Designing a minibinder against a DUF2283 protein

The target was the DUF2283 domain-containing protein from Corynebacterium aquilae.

Target sequence: MSFHVTQNTELDVAYIQLNSNPIAQSREIGQTLIVDVDKFDQAVGVELLSLSHIPLPEDIEKLAHVNKNDVAQLKMGLQTIQRSSVSSGSPTNRSRVDATTQTPTLDPC

Starting binder sequence: SKKSEEKEEEILKALAELYYDDYEEFIEALKAMAKKLTEEEFEKIFEKIIEESGGKESDFKRFRKLFKKIKKQ

Here is the predicted structure of the unmutated complex.
């Protein structure tokens, strides 16, 4: 399973893994965004070094090709991190979203 | 000194492998290392690893940014 989101609120960082392809290089935007790409220039993962400035998916797509199958997962990962950043006061839970599971994270009782 | 530096080099190589396996554990290990090393020592060790083993320069740039972030805490 290759998609997951890990975040650490103590350090104000997060990582979104989109697939398990080997990383060939990383590309930086400013001081807070790093996109890992494979040898075909396709995104493998995204590292955020600030949870106060969550990029838009299109910002990432300008740096790397995001596979069509990964675009929805990229959006979901960014939204998950953004919700945790905006919901201040609550500890951000480490969350992983398997590509094969549908887990409603905010399902009301 | 030199022997201590060699031990830290081995730890940093293991960190690079851990980064791709488990980001959370990588962050905790890097925090532990930050308690032992200054930024200058960290950078010297990683520069040595790049020169001797052909490690990926992009990995070391991101580890350096994360290390600095940890030191600010």
């Amino acid at each position: 399973m290759s998609f997951h989101v890990t975040q650490n609120t103590e350090l104000d960082v997060a990582y979104i893994q989109l697939n398990s392809n080997p990383i060939a290089q990383s590309r930086e935007i400013g001081q807070t965004l790093i996109v890992d790409v494979d040898k075909f220039d396709q995104a493998v993962g995204v590292e955020l070094l600030s949870l106060s400035h969550i990029p838009l998916p299109e910002d990432i797509e300008k740096l790397a090709h995001v596979n069509k199958n990964d675009v929805a997962q990229l959006k979901m990962g960014l939204q998950t991190i953004q919700r945790s950043s905006v919901s201040s006061g609550s500890p951000t839970n480490r969350s992983r979203v398997d590509a094969t599971t549908q887990t409603p994270t905010l399902d009301p009782c | 000194s030199k022997k201590s530096e060699e031990k830290e080099e081995e730890i940093l190589k293991a960190l690079a492998e851990l980064y791709y396996d488990d980001y959370e554990e990588f962050i905790e290990a890097l925090k532990a290392m930050a308690k032992k090393l200054t930024e200058e020592e960290f950078e010297k060790i990683f520069e040595k690893i790049i020169e001797e083993s052909g490690g990926k320069e992009s990995d070391f740039k991101r580890f350096r940014k994360l290390f600095k972030k940890i030191k600010k805490q």

All structures, and the effect of every change, were computed predictions rather than measurements.

The first step made the binder changes Tyr19→Arg/Ile27→Leu, in helices 1 and 2. Neither old residue had assignable contacts, because the starting design could not be placed reliably on the target. Predicted binding improved, and this became the running best. Leu27 now lay against target Asn8, Leu11 and Val13, while Arg19 had no lasting partner. Leucine may have suited this largely nonpolar patch, though neither change was tested alone.

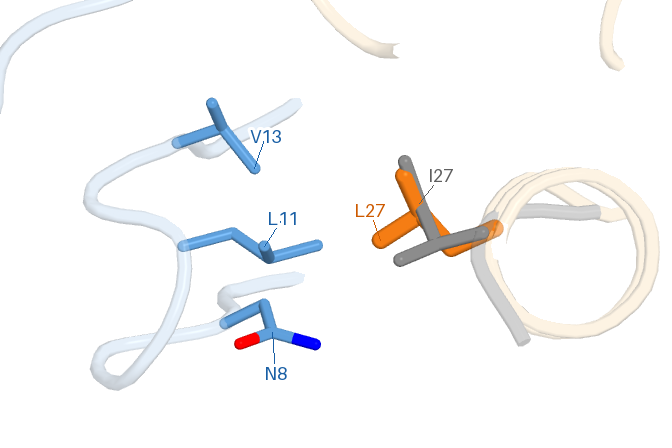
Ile27→Leu, with the old side chain gray, the new one orange, and target Asn8, Leu11 and Val13 blue. These views use one predicted model apiece and draw its polar contacts as dashes; the discussion ignores those that don't recur across predictions.

Next came Tyr23→Pro/Gln73→Phe. Tyr23, in helix 2, touched target Thr6 and Tyr15 and hydrogen-bonded to target Glu47; the terminal Gln73 touched target Leu11 and bonded to the backbone of target Glu10. Predicted affinity was far lower, and the pair was dropped. No reliable binding arrangement remained. Proline may have disturbed the helix, and phenylalanine could not supply glutamine's side-chain hydrogen bond.

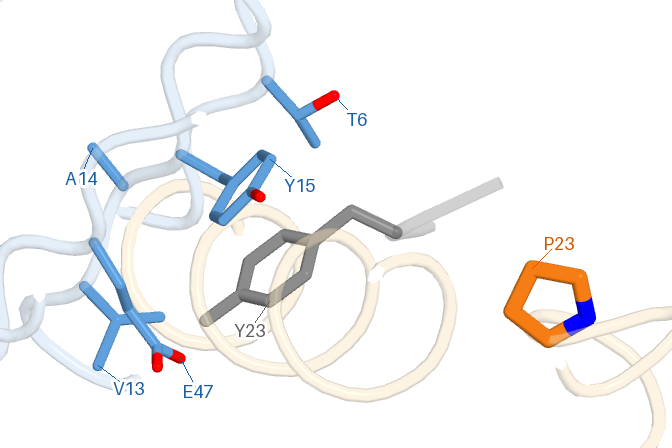
Tyr23→Pro, overlaid on the earlier pose, near target Thr6, Tyr15 and Glu47.

The third step was Tyr20→Phe/Asp21→Phe/Tyr23→Leu. In helix 1, Tyr20 grazed target Tyr15, Gln17 and Asp36, and Asp21 had no regular contact; Tyr23 sat as before. Predicted binding was reduced, so the running best stood. The binder's placement became uncertain, leaving no contacts to show which change was responsible.

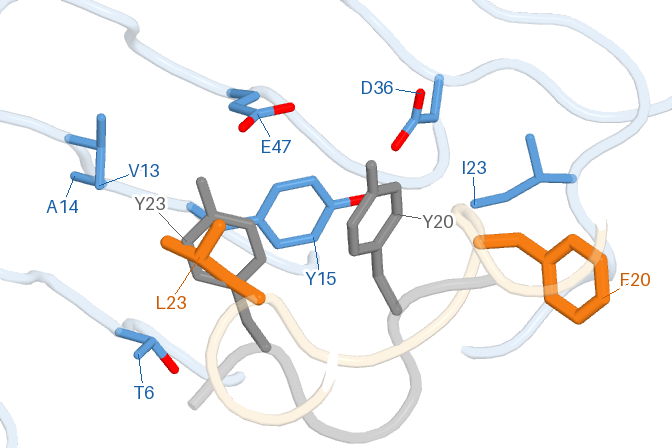
Tyr23→Leu and Tyr20→Phe near target Thr6, Tyr15, Asp36 and Glu47.

Asp21→Ser/Lys31→Glu replaced the same aspartate and a helix 2 lysine resting on target Leu11. Predicted binding was essentially unchanged, and neither change was kept. Ser21 found no partner and Glu31 only brushed target Asn8 and Leu11, suggesting that the lysine's packing mattered little.

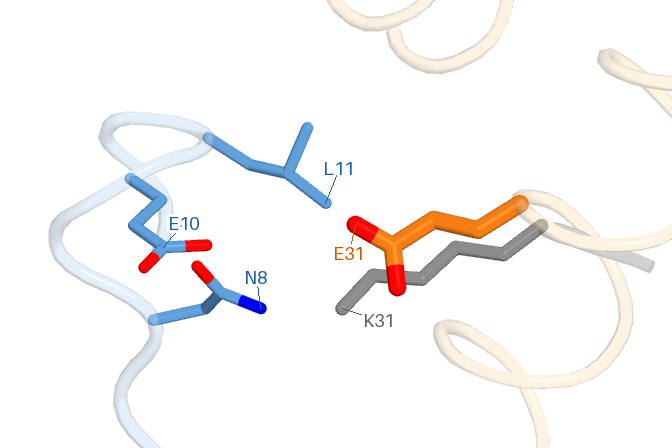
Lys31→Glu beside target Asn8, Glu10 and Leu11.

The fifth step was Glu47→Asn/Lys56→Arg/Lys61→Arg. The binder's own Glu47, in helix 3, had no steady partner; loop residue Lys56 bonded to the backbone of target Ala24, and Lys61 in helix 4 touched target Glu28. Predicted affinity stayed about level, and the set was left behind. Arg61 formed a salt bridge with target Glu28, while Asn47 and Arg56 held no contacts, so a gain and a loss may have cancelled.

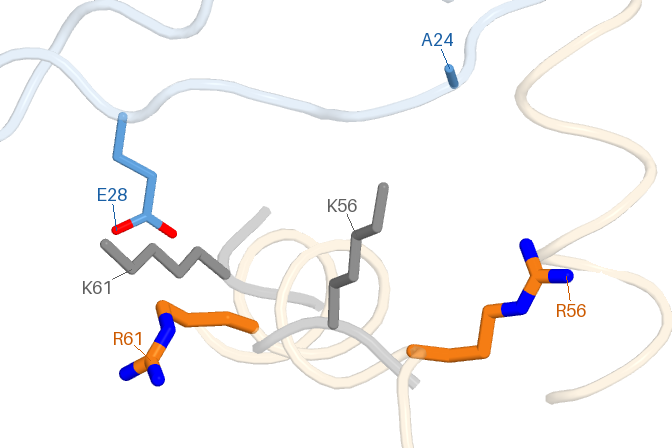
Lys61→Arg and Lys56→Arg with target Ala24 and Glu28.

Asp59→Ala/Arg62→Ser/Lys69→Arg altered helix 4. Asp59 grazed target Ser26, and Arg62 touched target Ile34 and formed salt bridges with target Asp36 and Glu47. Lys69 lay on target Val13 and Leu49 and bonded to the target backbone at Leu11 and Leu49. The changes were predicted to stabilize the complex and were carried forward.

Ala59 still grazed target Ser26, Ser62 bonded to target Glu47 and touched target Leu49, and Arg69 added a backbone bond at target Asp12. Binder Arg19 now paired with target Glu47. Perhaps the smaller serine gave it access to that acid, while the extra hydrogen-bond donors of Arg69 suited the target's carbonyls.

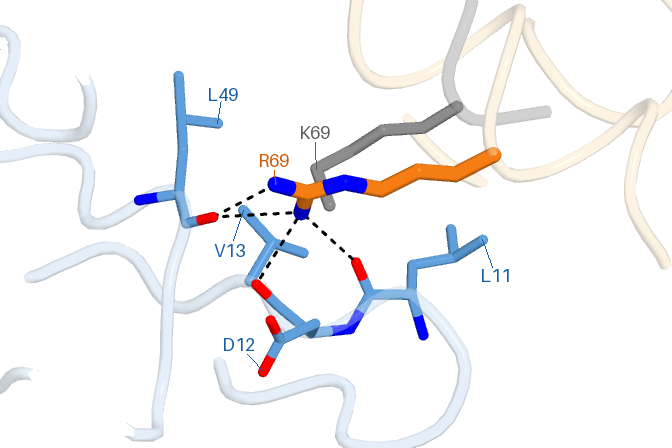
Lys69→Arg among target Leu11, Asp12, Val13 and Leu49.

Then came Tyr20→Ala/Ser58→Gly/Lys61→Arg. Tyr20 by now touched target Ile23 and bonded to target Ser26. In helix 4, Ser58 lay along target Ser26 to Glu28, and Lys61 formed a salt bridge with that glutamate. Predicted affinity was higher, giving a new running best. The Ala20 backbone bonded to target Gln17, Gly58 made only light contact, and Arg61 added packing to the bridge. Binder Gly55 gained a backbone-to-backbone bond with target Ser26. Smaller side chains plausibly let the main chains approach, although helix 2 lost some contacts.

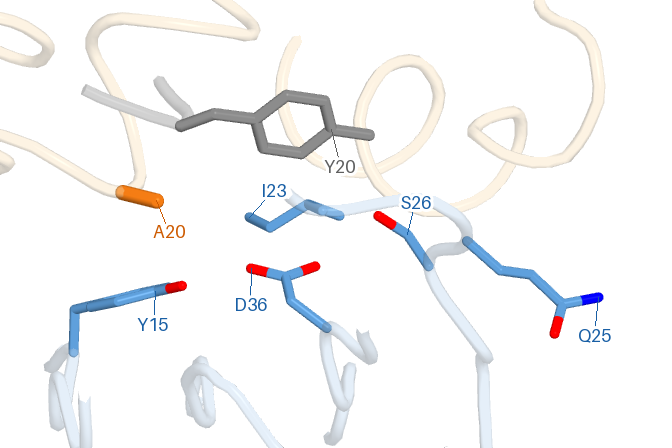
Tyr20→Ala near target Tyr15, Ile23 and Ser26.

In Tyr23→Phe/Lys56→Arg, the tyrosine had still been bonded to target Glu47, and the lysine had rested on target Ile23. This pair was expected to help and was retained. Phe23 lost the hydrogen bond but kept the ring's packing and added target Val13, while Arg56 added contact with target Gln25 and a bond to target Ser26. The tyrosine hydroxyl therefore seemed dispensable, though either change could have supplied the gain.

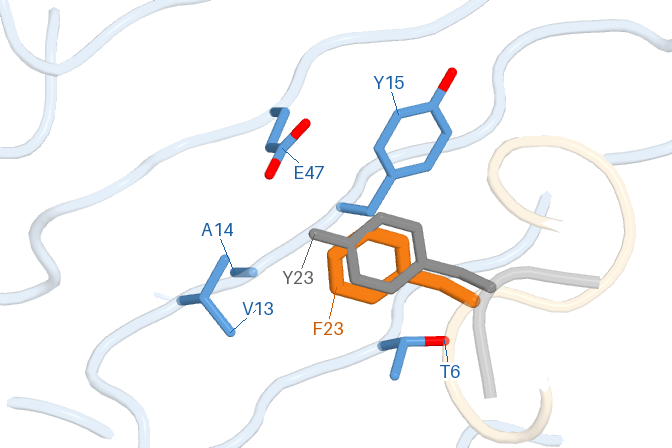
Tyr23→Phe among target Thr6, Val13, Tyr15 and Glu47.

The ninth step, Lys65→Ser/Arg69→Ile/Ile70→Met, returned to helix 4. Lys65 bonded to the target backbone at Gln31, Arg69 did so at Leu11, Asp12 and Leu49, and Ile70 touched target Leu11. Predicted binding was sharply reduced, and the variant was discarded. It had no dependable pose, possibly because isoleucine's side chain cannot donate hydrogen bonds and serine lacks lysine's reach.

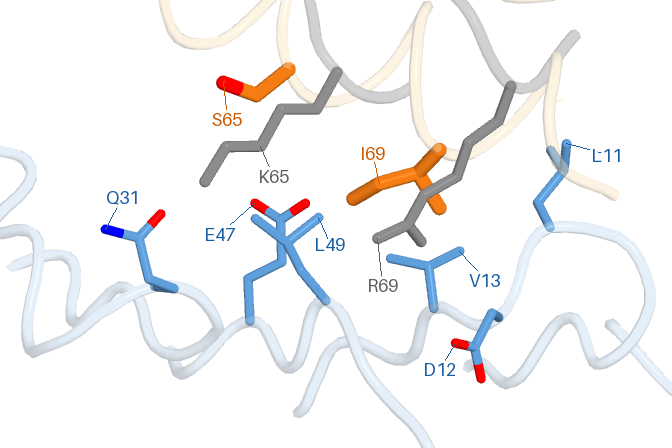
Arg69→Ile and Lys65→Ser, overlaid on the earlier pose, with target Leu11, Asp12, Gln31 and Leu49.

Gly55→Tyr/Arg56→Phe/Arg61→Ala followed. In the binder loop, Gly55 and Arg56 both bonded to target Ser26, while Arg61 in helix 4 paired with target Glu28. The set was predicted to destabilize the complex greatly and was rejected. Tyr55 lay along target Ile23 to Gln25 without the backbone bond, Phe56 lost steady contact, and Ala61 touched target Glu28 with no charge to offer. Binder Ala20 also lost contacts. The new aromatic packing apparently could not replace the polar links.

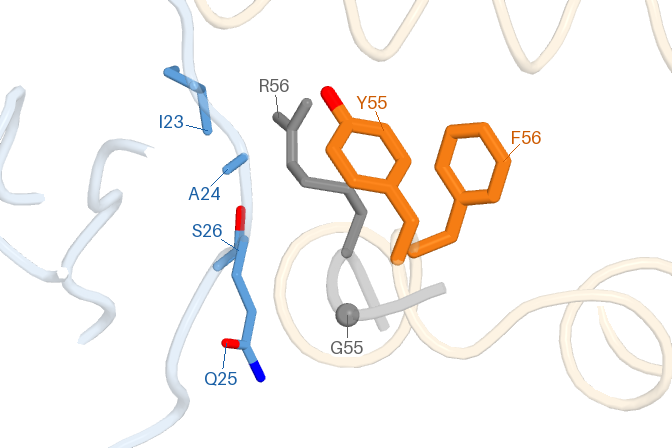
Gly55→Tyr and Arg56→Phe beside target Ile23, Ala24, Gln25 and Ser26.

Leu27→Ala/Gly55→Ser replaced the leucine on target Asn8, Leu11 and Val13, along with that loop glycine. Predicted affinity fell steeply, so the running best was unaltered. Ser55 kept the backbone bond and added a bond to target Ala24, but Ala27 scarcely reached target Asn8 and Leu11. Lost nonpolar packing was the likelier cause, although binder Ala20 and Phe23 also shed contacts and the serine could not be cleared.

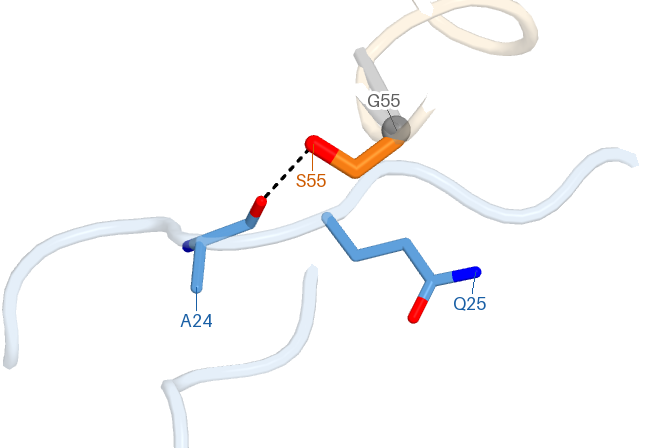
Gly55→Ser beside target Ala24 and Gln25.

The twelfth step was Leu27→Asn/Gly58→His/Gln73→Ile. Leu27 covered the same patch, Gly58 skimmed target Ser26, Glu28 and Ile34, and Gln73 bonded to the backbone of target Glu10. These changes were expected to hurt badly and were not kept. The binder could no longer be placed with confidence. Polar asparagine may have matched the patch poorly, or histidine may have crowded a close approach.

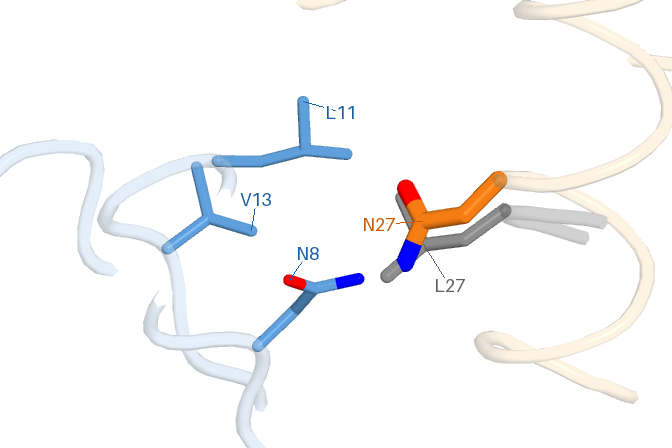
Leu27→Asn with target Asn8, Leu11 and Val13.

Glu24→Ala/Leu66→Ile changed a helix 2 residue touching target Thr6 and a helix 4 residue lying on target Val13 and Leu49. Predicted binding hardly moved, and the running best stayed. Ala24 only grazed the threonine, while Ile66 kept both partners, suggesting that either branched nonpolar side chain fitted there.

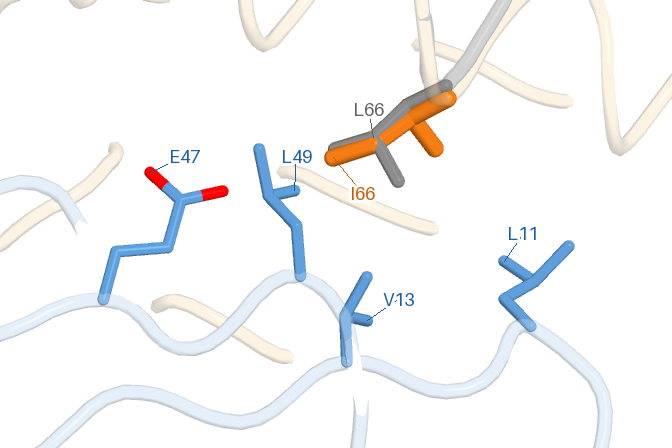
Leu66→Ile near target Val13 and Leu49.

Next was Phe23→Tyr/Gly55→Pro/Arg69→Lys. Phe23 lay on target Thr6, Val13, Tyr15 and Glu47, and Gly55 and Arg69 held their bonds to the target backbone. Predicted affinity was about the same, and the set was not adopted. Tyr23 regained its bond to target Glu47, Pro55 preserved the link to target Ser26, and Lys69 bonded to target Leu11 and Leu49 but not Asp12. Each replacement seemed to do most of its predecessor's job.

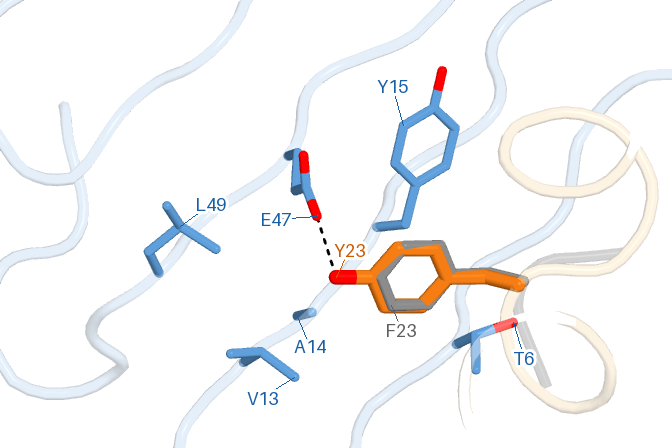
Phe23→Tyr among target Thr6, Val13, Tyr15 and Glu47.

Arg61→Asn/Leu66→Asp/Arg69→Met replaced, in order, the partner of target Glu28, the leucine on target Val13 and Leu49, and the donor to the nearby target backbone. The complex was predicted to be much less stable, and the variant was dropped. No trustworthy pose emerged. A charge against nonpolar residues was probably costly, as was removing two basic side chains, but these effects could not be separated.

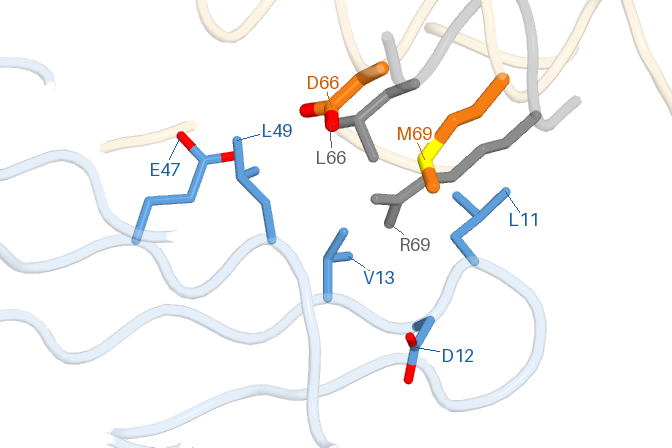
Arg69→Met and Leu66→Asp near target Leu11, Asp12, Val13 and Leu49.

The sixteenth step was Glu10→Arg/Asp21→Lys/Phe23→Leu. The binder's Glu10, in helix 1, had no regular partner, Asp21 grazed target Gln17, and Phe23 sat as before. Predicted binding improved, making this the running best. Arg10 remained unengaged, Lys21 brushed target His4 and Gln17, and Leu23 nestled against target Thr6, Gln7, Ala14 and Tyr15. Binder Glu17 gained a bond to the backbone of target Ile23, while Gly55 lost its bond and Ala20 released target Gln17. These mixed shifts offered no clear explanation. Leu23 had also appeared in the unfavorable third step, so its value probably depended on the accompanying residues.

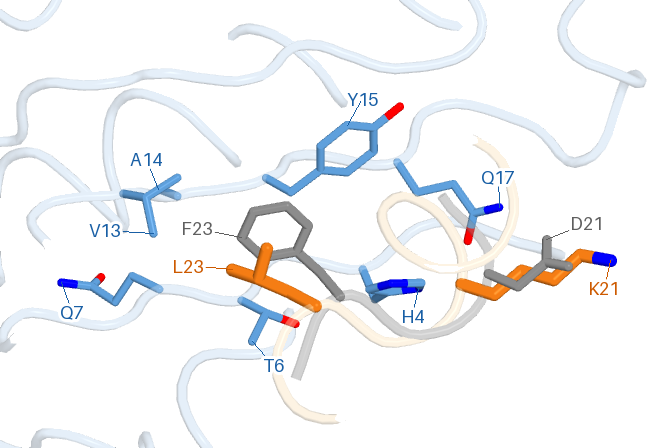
Phe23→Leu and Asp21→Lys near target His4, Thr6, Tyr15 and Gln17.

In Glu24→Asp/Ala32→Arg/Leu66→Ile, Glu24 had been bonded to target Asn8, Ala32 in helix 2 had no steady partner, and Leu66 lay on target Val13 and Leu49. Predicted binding was effectively unchanged, and the changes were set aside. The shorter Asp24 only skimmed target Thr6 and Asn8, Arg32 found no partner, and Ile66 again preserved the packing. The bond from position 24 thus appeared to contribute little.

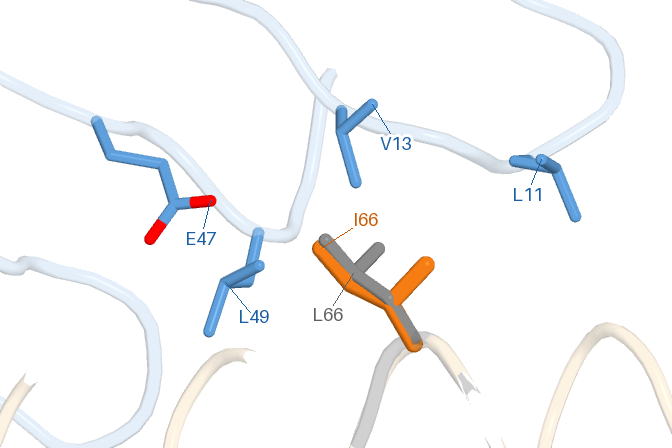
Leu66→Ile with target Leu11, Val13, Glu47 and Leu49.

The best design overall came from the sixteenth step and also carried changes from the first, sixth, seventh and eighth. Its predicted binding was far better than that of the start, and its interface was modelled with confidence.

Final binder sequence: SKKSEEKEERILKALAELRAKDLEEFLEALKAMAKKLTEEEFEKIFEKIIEESGGREGAFRSFRKLFKRIKKQ

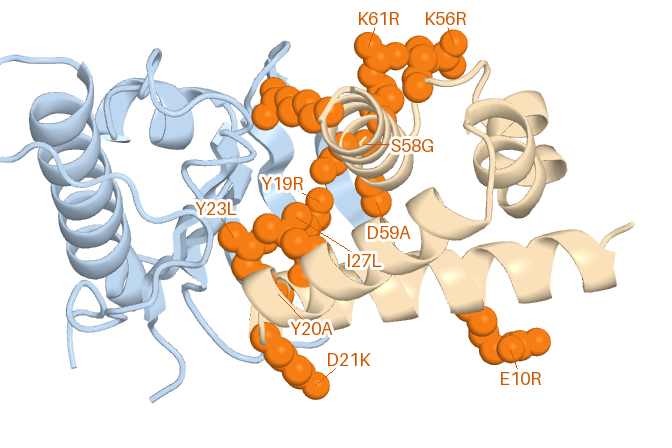
The final complex, with the target pale blue, the binder pale orange, and side chains that differ from the start as orange spheres.

The predictions favored nonpolar cover for target Leu11, Val13 and Leu49, supplied by binder Leu27, Ile70 and either leucine or isoleucine at 66. Binder position 23 suited a hydrophobic side chain against target Thr6 and Tyr15, with no need for a hydroxyl. Small residues at binder positions 20, 58 and 62 accompanied gains, perhaps by allowing a closer approach.

Around this core, the predictions favored long basic side chains on the binder: Arg19 facing target Asp36 and Glu47, Arg61 and Lys65 facing target Glu28, and arginine or lysine at 69 bonding to the target backbone. They disfavored variants with proline at 23, a small or polar residue at 27, aromatics at 55, 56 or 58, an acid at 66, or uncharged residues at 61, 65 or 69. Because every step combined changes, each of these preferences remained an inference.